The target is the co-chaperonin GroES from Streptococcaceae.

Target sequence: MLKPLADRVVLRIKEEEEKSLGGIVLASAAQEKPQVAEVVAVGPGKTTPHGTVIAPTVQVGDAVLFEKFAGTNVKFEGEDFLIIKESDILAIV

Starting minibinder sequence: MSEEERERRRRRLERLAVRLERSLPKVRRKIAEHPDDPYYRRIFRFLERLLAIAMAALAELNS

All structures and binding effects here are computed predictions, not laboratory measurements.

## Candidate 1: F46I/L47F

On the binder's second helix, F46 lies against target L26, K33, P34 and L65, and L47 against target L65 and A91. The predicted effect is strongly negative, so the starting sequence remains the working design. No reliable bound arrangement emerges. Both replacements are hydrophobic, which suggests that shape also matters here.

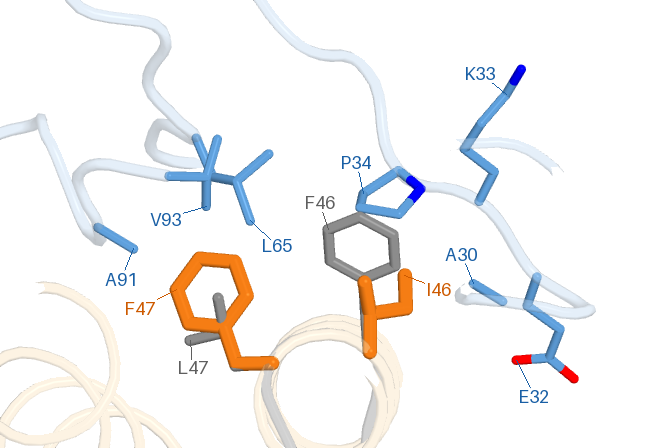
F46I/L47F overlaid on the starting pose near target P34, L65 and A91, with old side chains gray, new ones orange and target residues blue. In every panel, a dashed line is a polar contact in that particular model; the text counts only contacts that most of the models share.

## Candidate 2: R19N/I53A

Binder R19, on the first helix, touches target I92 and hydrogen-bonds to the target's V93 backbone; binder I53, on the second, meets target I24. The pair is predicted to be beneficial and enters the working design. The smaller residues still touch target I92 and I24. The backbone bond goes, but binder S23 gains one to target I92, perhaps because the helix settles differently. Neither swap can be credited alone.

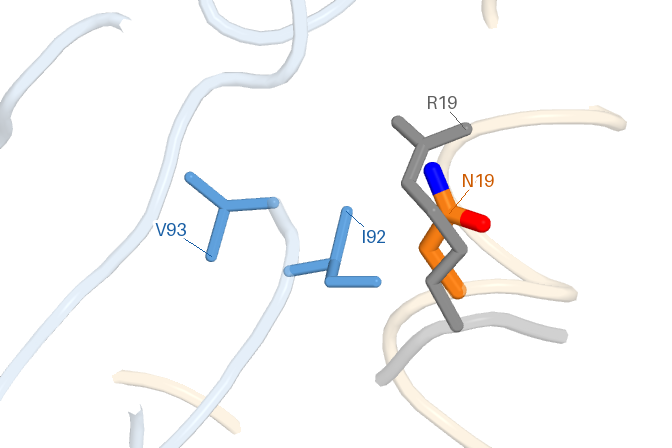
R19N beside target I92 and V93.

## Candidate 3: Y39H/A54T

Early in the second helix, binder Y39 hydrogen-bonds to the backbone of target F66 and rests against target E67 and K68. Binder A54 grazes target I24. This candidate comes out behind in the prediction and is dropped. Binder H39 retains only target K68, while T54 stays peripheral. Histidine is probably too short to replace the bond made by tyrosine's hydroxyl.

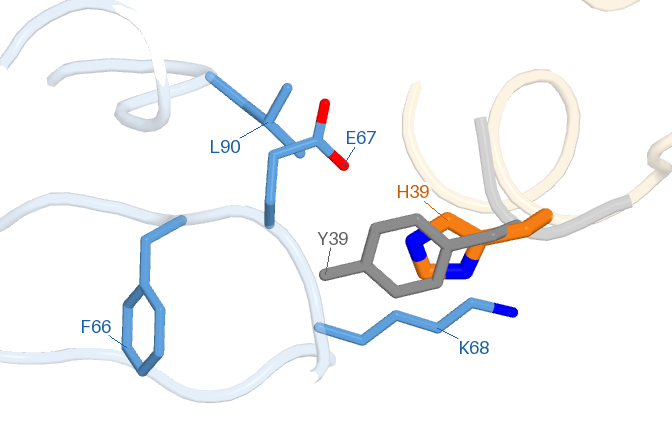
Y39H beside target F66, E67 and K68.

## Candidate 4: Y40R/A53I

Binder Y40 hydrogen-bonds to target E67 and leans on target L90; binder A53 touches target I24. The swaps are predicted to be highly deleterious and are discarded. The binder cannot be placed with confidence. Since the starting design accommodates I53, suspicion falls on Y40R, which trades a flat ring for a flexible, charged chain.

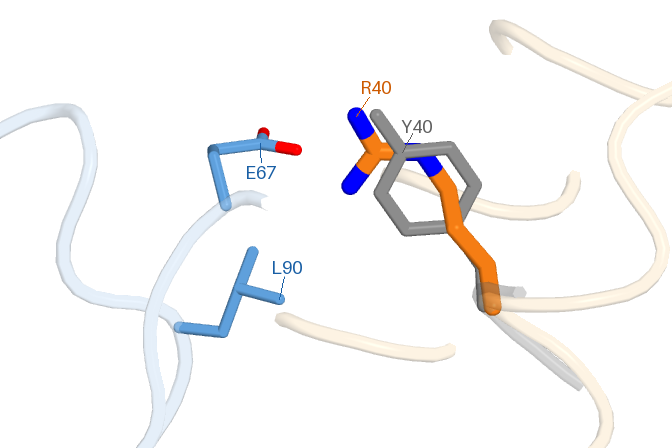
Y40R overlaid on the working design's pose near target E67 and L90.

## Candidate 5: Y39H/R49E

Binder Y39 engages target F66, E67 and K68, whereas binder R49 only brushes target L26. The predicted effect is negative, and the working design stands. Binder E49 gains a hydrogen bond to target S28, but H39 keeps only target K68, and binder I43 loses target P34 and L65. The new bond apparently cannot offset these losses.

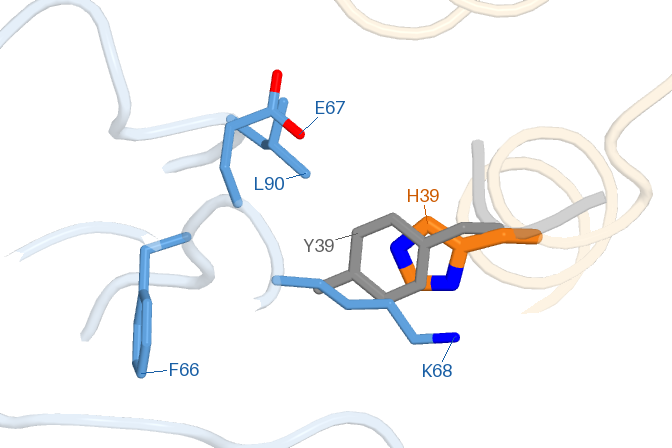
Y39H with target F66, E67, K68 and L90.

## Candidate 6: L13W/K26F

On the first helix, binder L13 contacts target I24, and binder K26 hydrogen-bonds to the backbone of target S87 and I89. The prediction puts this candidate behind, so neither swap stays. Binder W13 finds no lasting partner, and F26 rests on target L90. Phenylalanine cannot donate lysine's hydrogen bonds, a plausible cost alongside the packing lost at position 13.

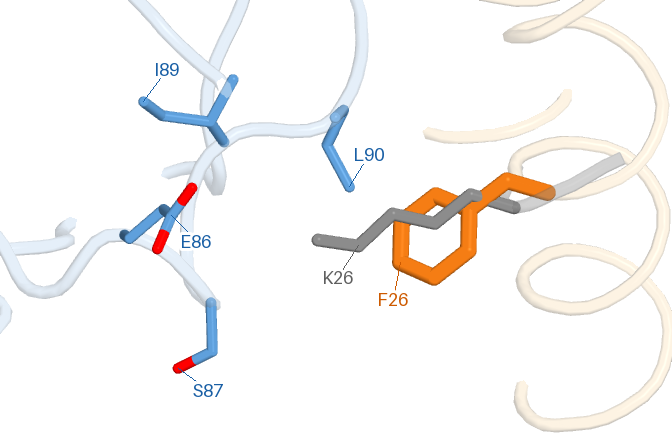
K26F near target S87, I89 and L90.

## Candidate 7: R12K/Y39H

Binder R12 skims target G22, while binder Y39 bonds to the backbone of target F66. Predicted to be deleterious, the pair is set aside. Binder K12 settles against target G22, but H39 again lacks the backbone bond, and nearby binder Y40 and I43 lose hydrophobic contacts. The tyrosine may help seat this whole stretch of helix.

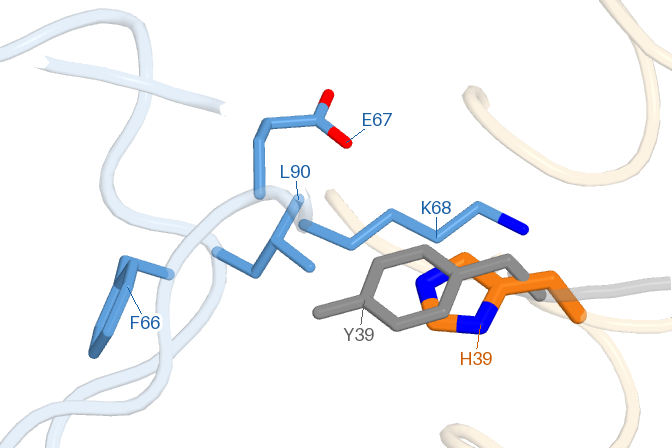
Y39H facing target F66, E67 and K68.

## Candidate 8: Y39N/A54V

Binder Y39 spans target F66 through K68, and binder A54 sits at the edge of target I24. The candidate falls far behind in the prediction and is dropped. With no dependable complex to inspect, a reasonable guess is that asparagine supplies neither tyrosine's reach nor its ring, though A54V may contribute.

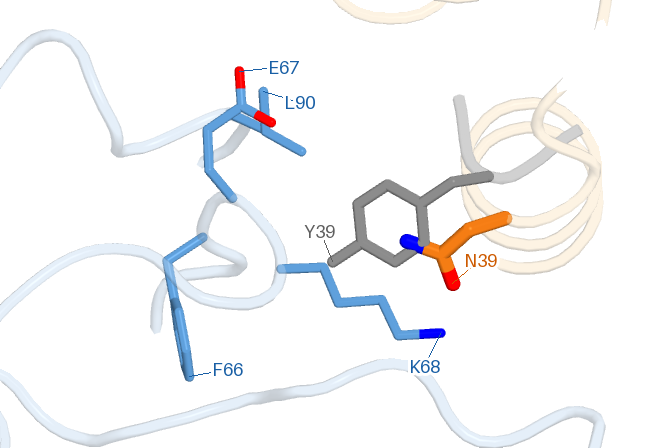
Y39N near target F66, E67 and K68.

## Candidate 9: L20F/L47I

Binder L20 contacts target V93, and binder L47 contacts target L65 and A91. A large negative effect is predicted, so both leucines stay. The replacements keep those partners, and binder F20 adds target I24. However, binder S23 loses its backbone bond and L50 parts from target I24. Added bulk or altered branching may shift the helices, although the contacts do not fully explain so large a drop.

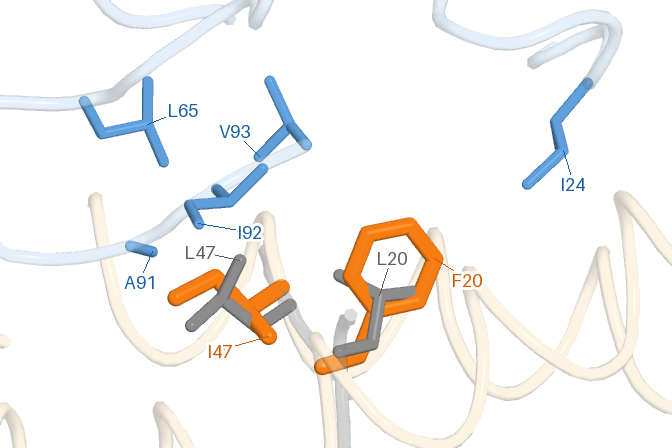
L20F/L47I among target I24, L65, A91 and V93.

## Candidate 10: K30Q/R49L

Binder K30 forms a salt bridge with target E67 and lies along target L90; binder R49 grazes target L26. These swaps are predicted to be deleterious and are not kept. Both new residues make only glancing contact. The likeliest cost is the salt bridge, which uncharged glutamine cannot form.

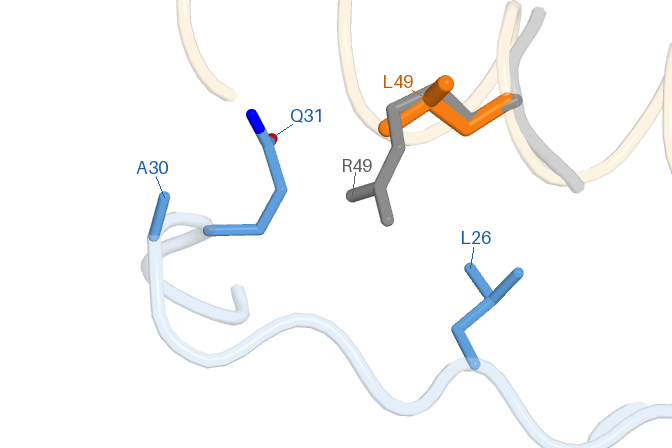
R49L near target L26, A30 and Q31.

## Candidate 11: N19W/K30H

Binder N19 touches target I92, and binder K30 pairs with target E67. The predicted effect is sharply negative, leaving the working design unchanged. No trustworthy placement results. Tryptophan may crowd the target strand, while histidine, shorter than lysine and mostly uncharged, is probably a poor partner for glutamate.

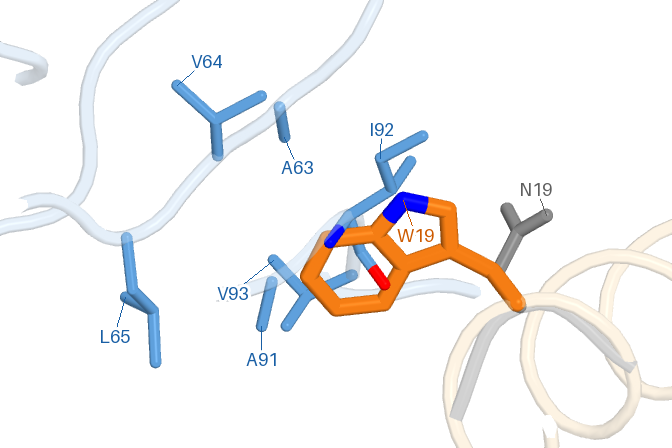
N19W overlaid on the working design's pose near target A91, I92 and V93.

## Candidate 12: Y40Q/F46L

Binder Y40 engages target E67 and L90, while binder F46 covers target L26, P34 and L65. In the prediction this candidate comes out far behind, and it is discarded. Its binding geometry is uncertain. Removing both aromatic rings likely sacrifices broad packing surfaces, but their separate contributions are unknown.

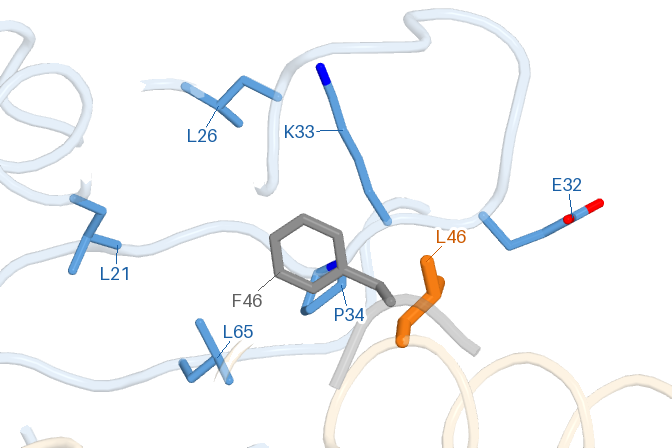
F46L among target L21, L26, P34 and L65.

## Candidate 13: K30F/Y40W

Binder K30 and Y40 converge from different helices on target E67 and L90. The pair is predicted to be severely deleterious and goes no further. No convincing complex forms. Plausibly, the bulky rings crowd each other while depriving the target glutamate of its lysine and hydroxyl partners.

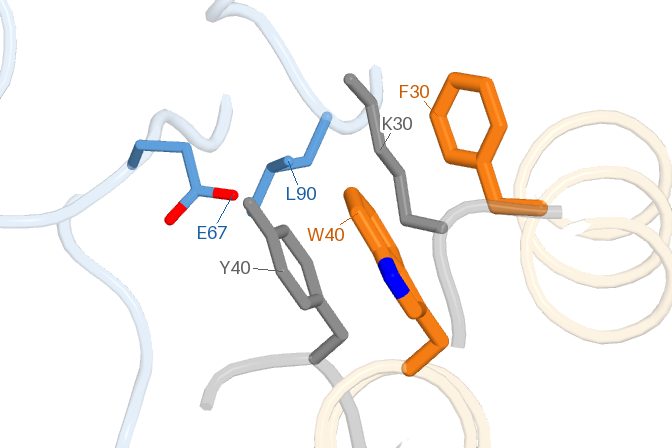
K30F/Y40W beside target E67 and L90.

## Candidate 14: R12M/R42D

Binder R12 lightly meets target G22, and binder R42 lies against target E32. With a negative predicted effect, neither swap is retained. Binder M12 makes fuller contact with target G22, but D42 has no steady partner. Placing aspartate near the target glutamate may turn attraction into repulsion.

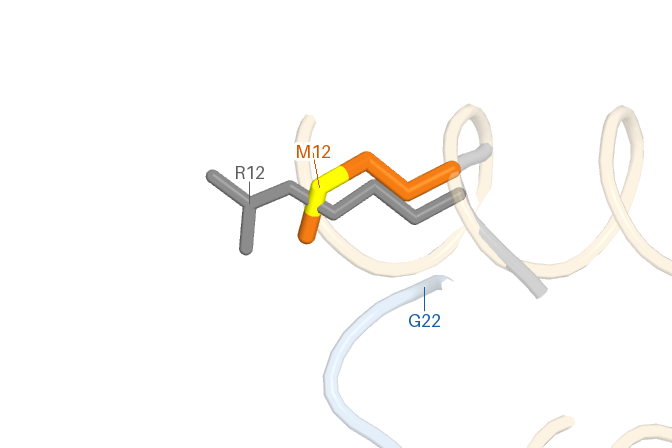
R12M beside target G22.

## Candidate 15: R9Y/R49E

Binder R9 and R49 make marginal contact with target G23 and L26, respectively. The combination is predicted to be roughly neutral and is not adopted. Binder Y9 lies against target G23, and E49 skims target L26 and S28. These rim positions seem tolerant, which points toward Y39H as the liability in candidate 5.

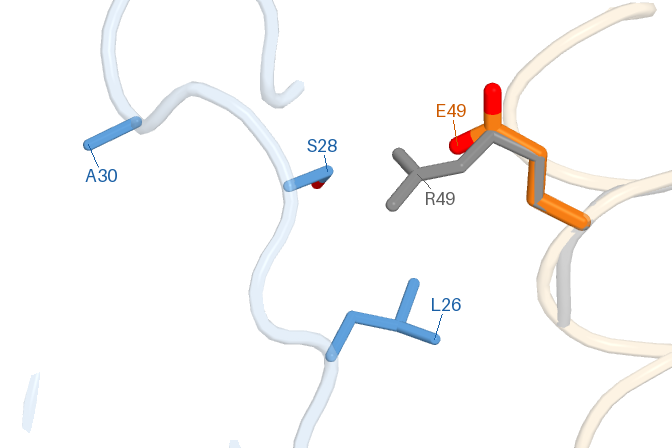
R49E near target L26, S28 and A30.

## Candidate 16: R12E/L20V

Binder R12 brushes target G22, and binder L20 rests on target V93. This candidate comes out ahead in the prediction and becomes the working design. Binder E12 now sits against target G22, V20 only grazes target I92 and V93, and binder N19 gains target V93. The smaller valine may let its neighbor approach, but the charge reversal could matter too.

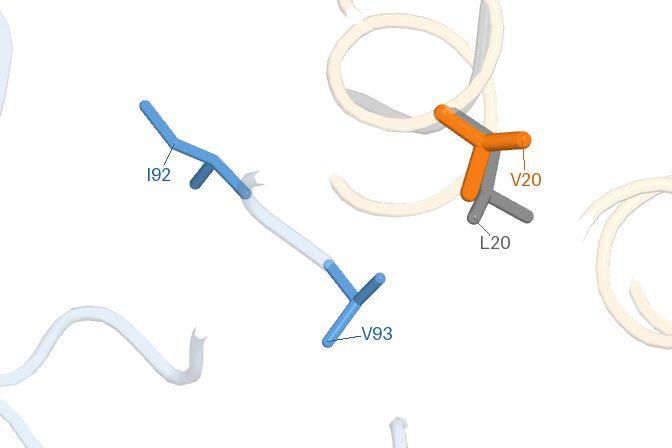
L20V beside target I92 and V93.

## Candidate 17: Y39H/A54T

In the updated working design, binder Y39 still engages target F66, E67 and K68, and binder A54 just reaches target I24. The predicted effect is negative, and both swaps are dropped. Binder H39 keeps only target K68, T54 stays marginal, and binder I43 and A53 lose their packing. The recurring pattern suggests that tyrosine's reach matters in either background.

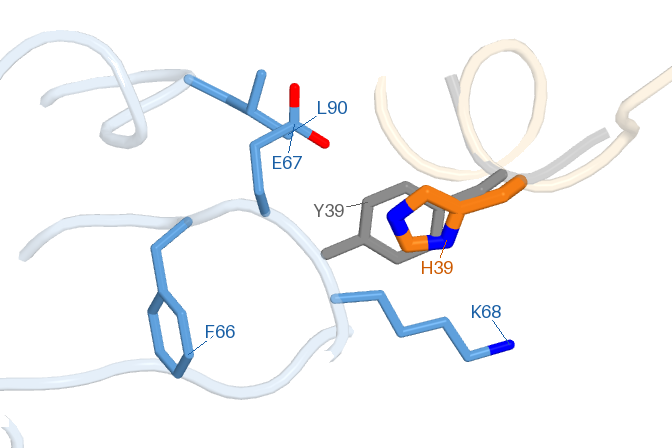
Y39H alongside target F66, E67 and K68.

## Candidate 18: P38E/I43V

Binder P38, at the start of the second helix, has no persistent target contact; binder I43 touches target P34 and L65. The prediction is about neutral, so the working design stands. Binder E38 remains free, and V43 keeps only target P34. New contacts, from binder V27 to target L90 and binder R49 to target S28, may compensate.

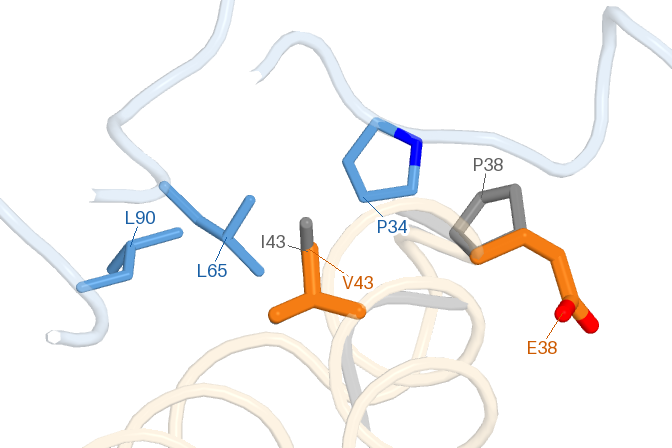
P38E/I43V with target P34, L65 and L90.

## What the predictions favor

The best design carries R12E/R19N/L20V/I53A. It comes out far ahead of the start in the prediction, with a confidently modelled interface.

Final sequence: MSEEERERRRRELERLAVNVERSLPKVRRKIAEHPDDPYYRRIFRFLERLLAAAMAALAELNS

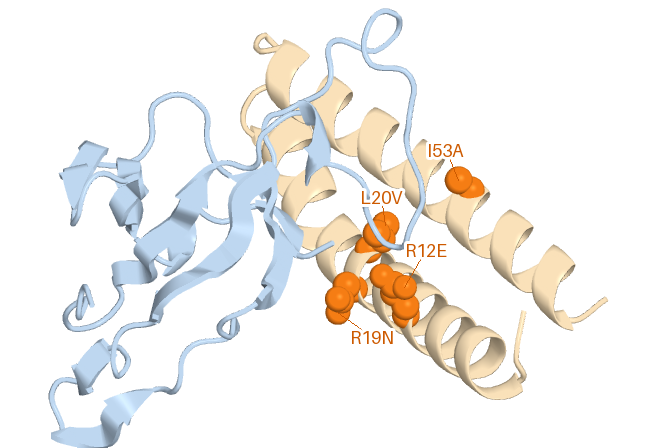
The final complex, with the target pale blue, the binder pale orange and side chains that differ from the start as orange spheres.

Because the swaps come in pairs, single-position preferences are inferences. The predictions favor a closely fitted hydrophobic center: aromatic F46 and aliphatic I43, L47 and L50 on the binder, covering target L21, I24, L26, P34, L65, A91 and V93. Binder L13 and L16 extend that surface.

Around it, they favor polar groups with the reach and charge to meet their partners. Binder Y39, K26 and S23 hydrogen-bond to the target backbone, K30 and Y40 hold target E67, D37 pairs with target K68, and R42 faces target E32.

Smaller side chains at binder positions 19, 20 and 53 accompany the predicted gains, as does glutamate at 12, while positions 9, 38 and 49 appear tolerant. The predictions argue against shortening Y39, replacing Y40, removing K30's charge, putting an acid at 42, reshaping the F46 and L47 pair, or adding large rings along the binding face of the first helix from 13 to 30.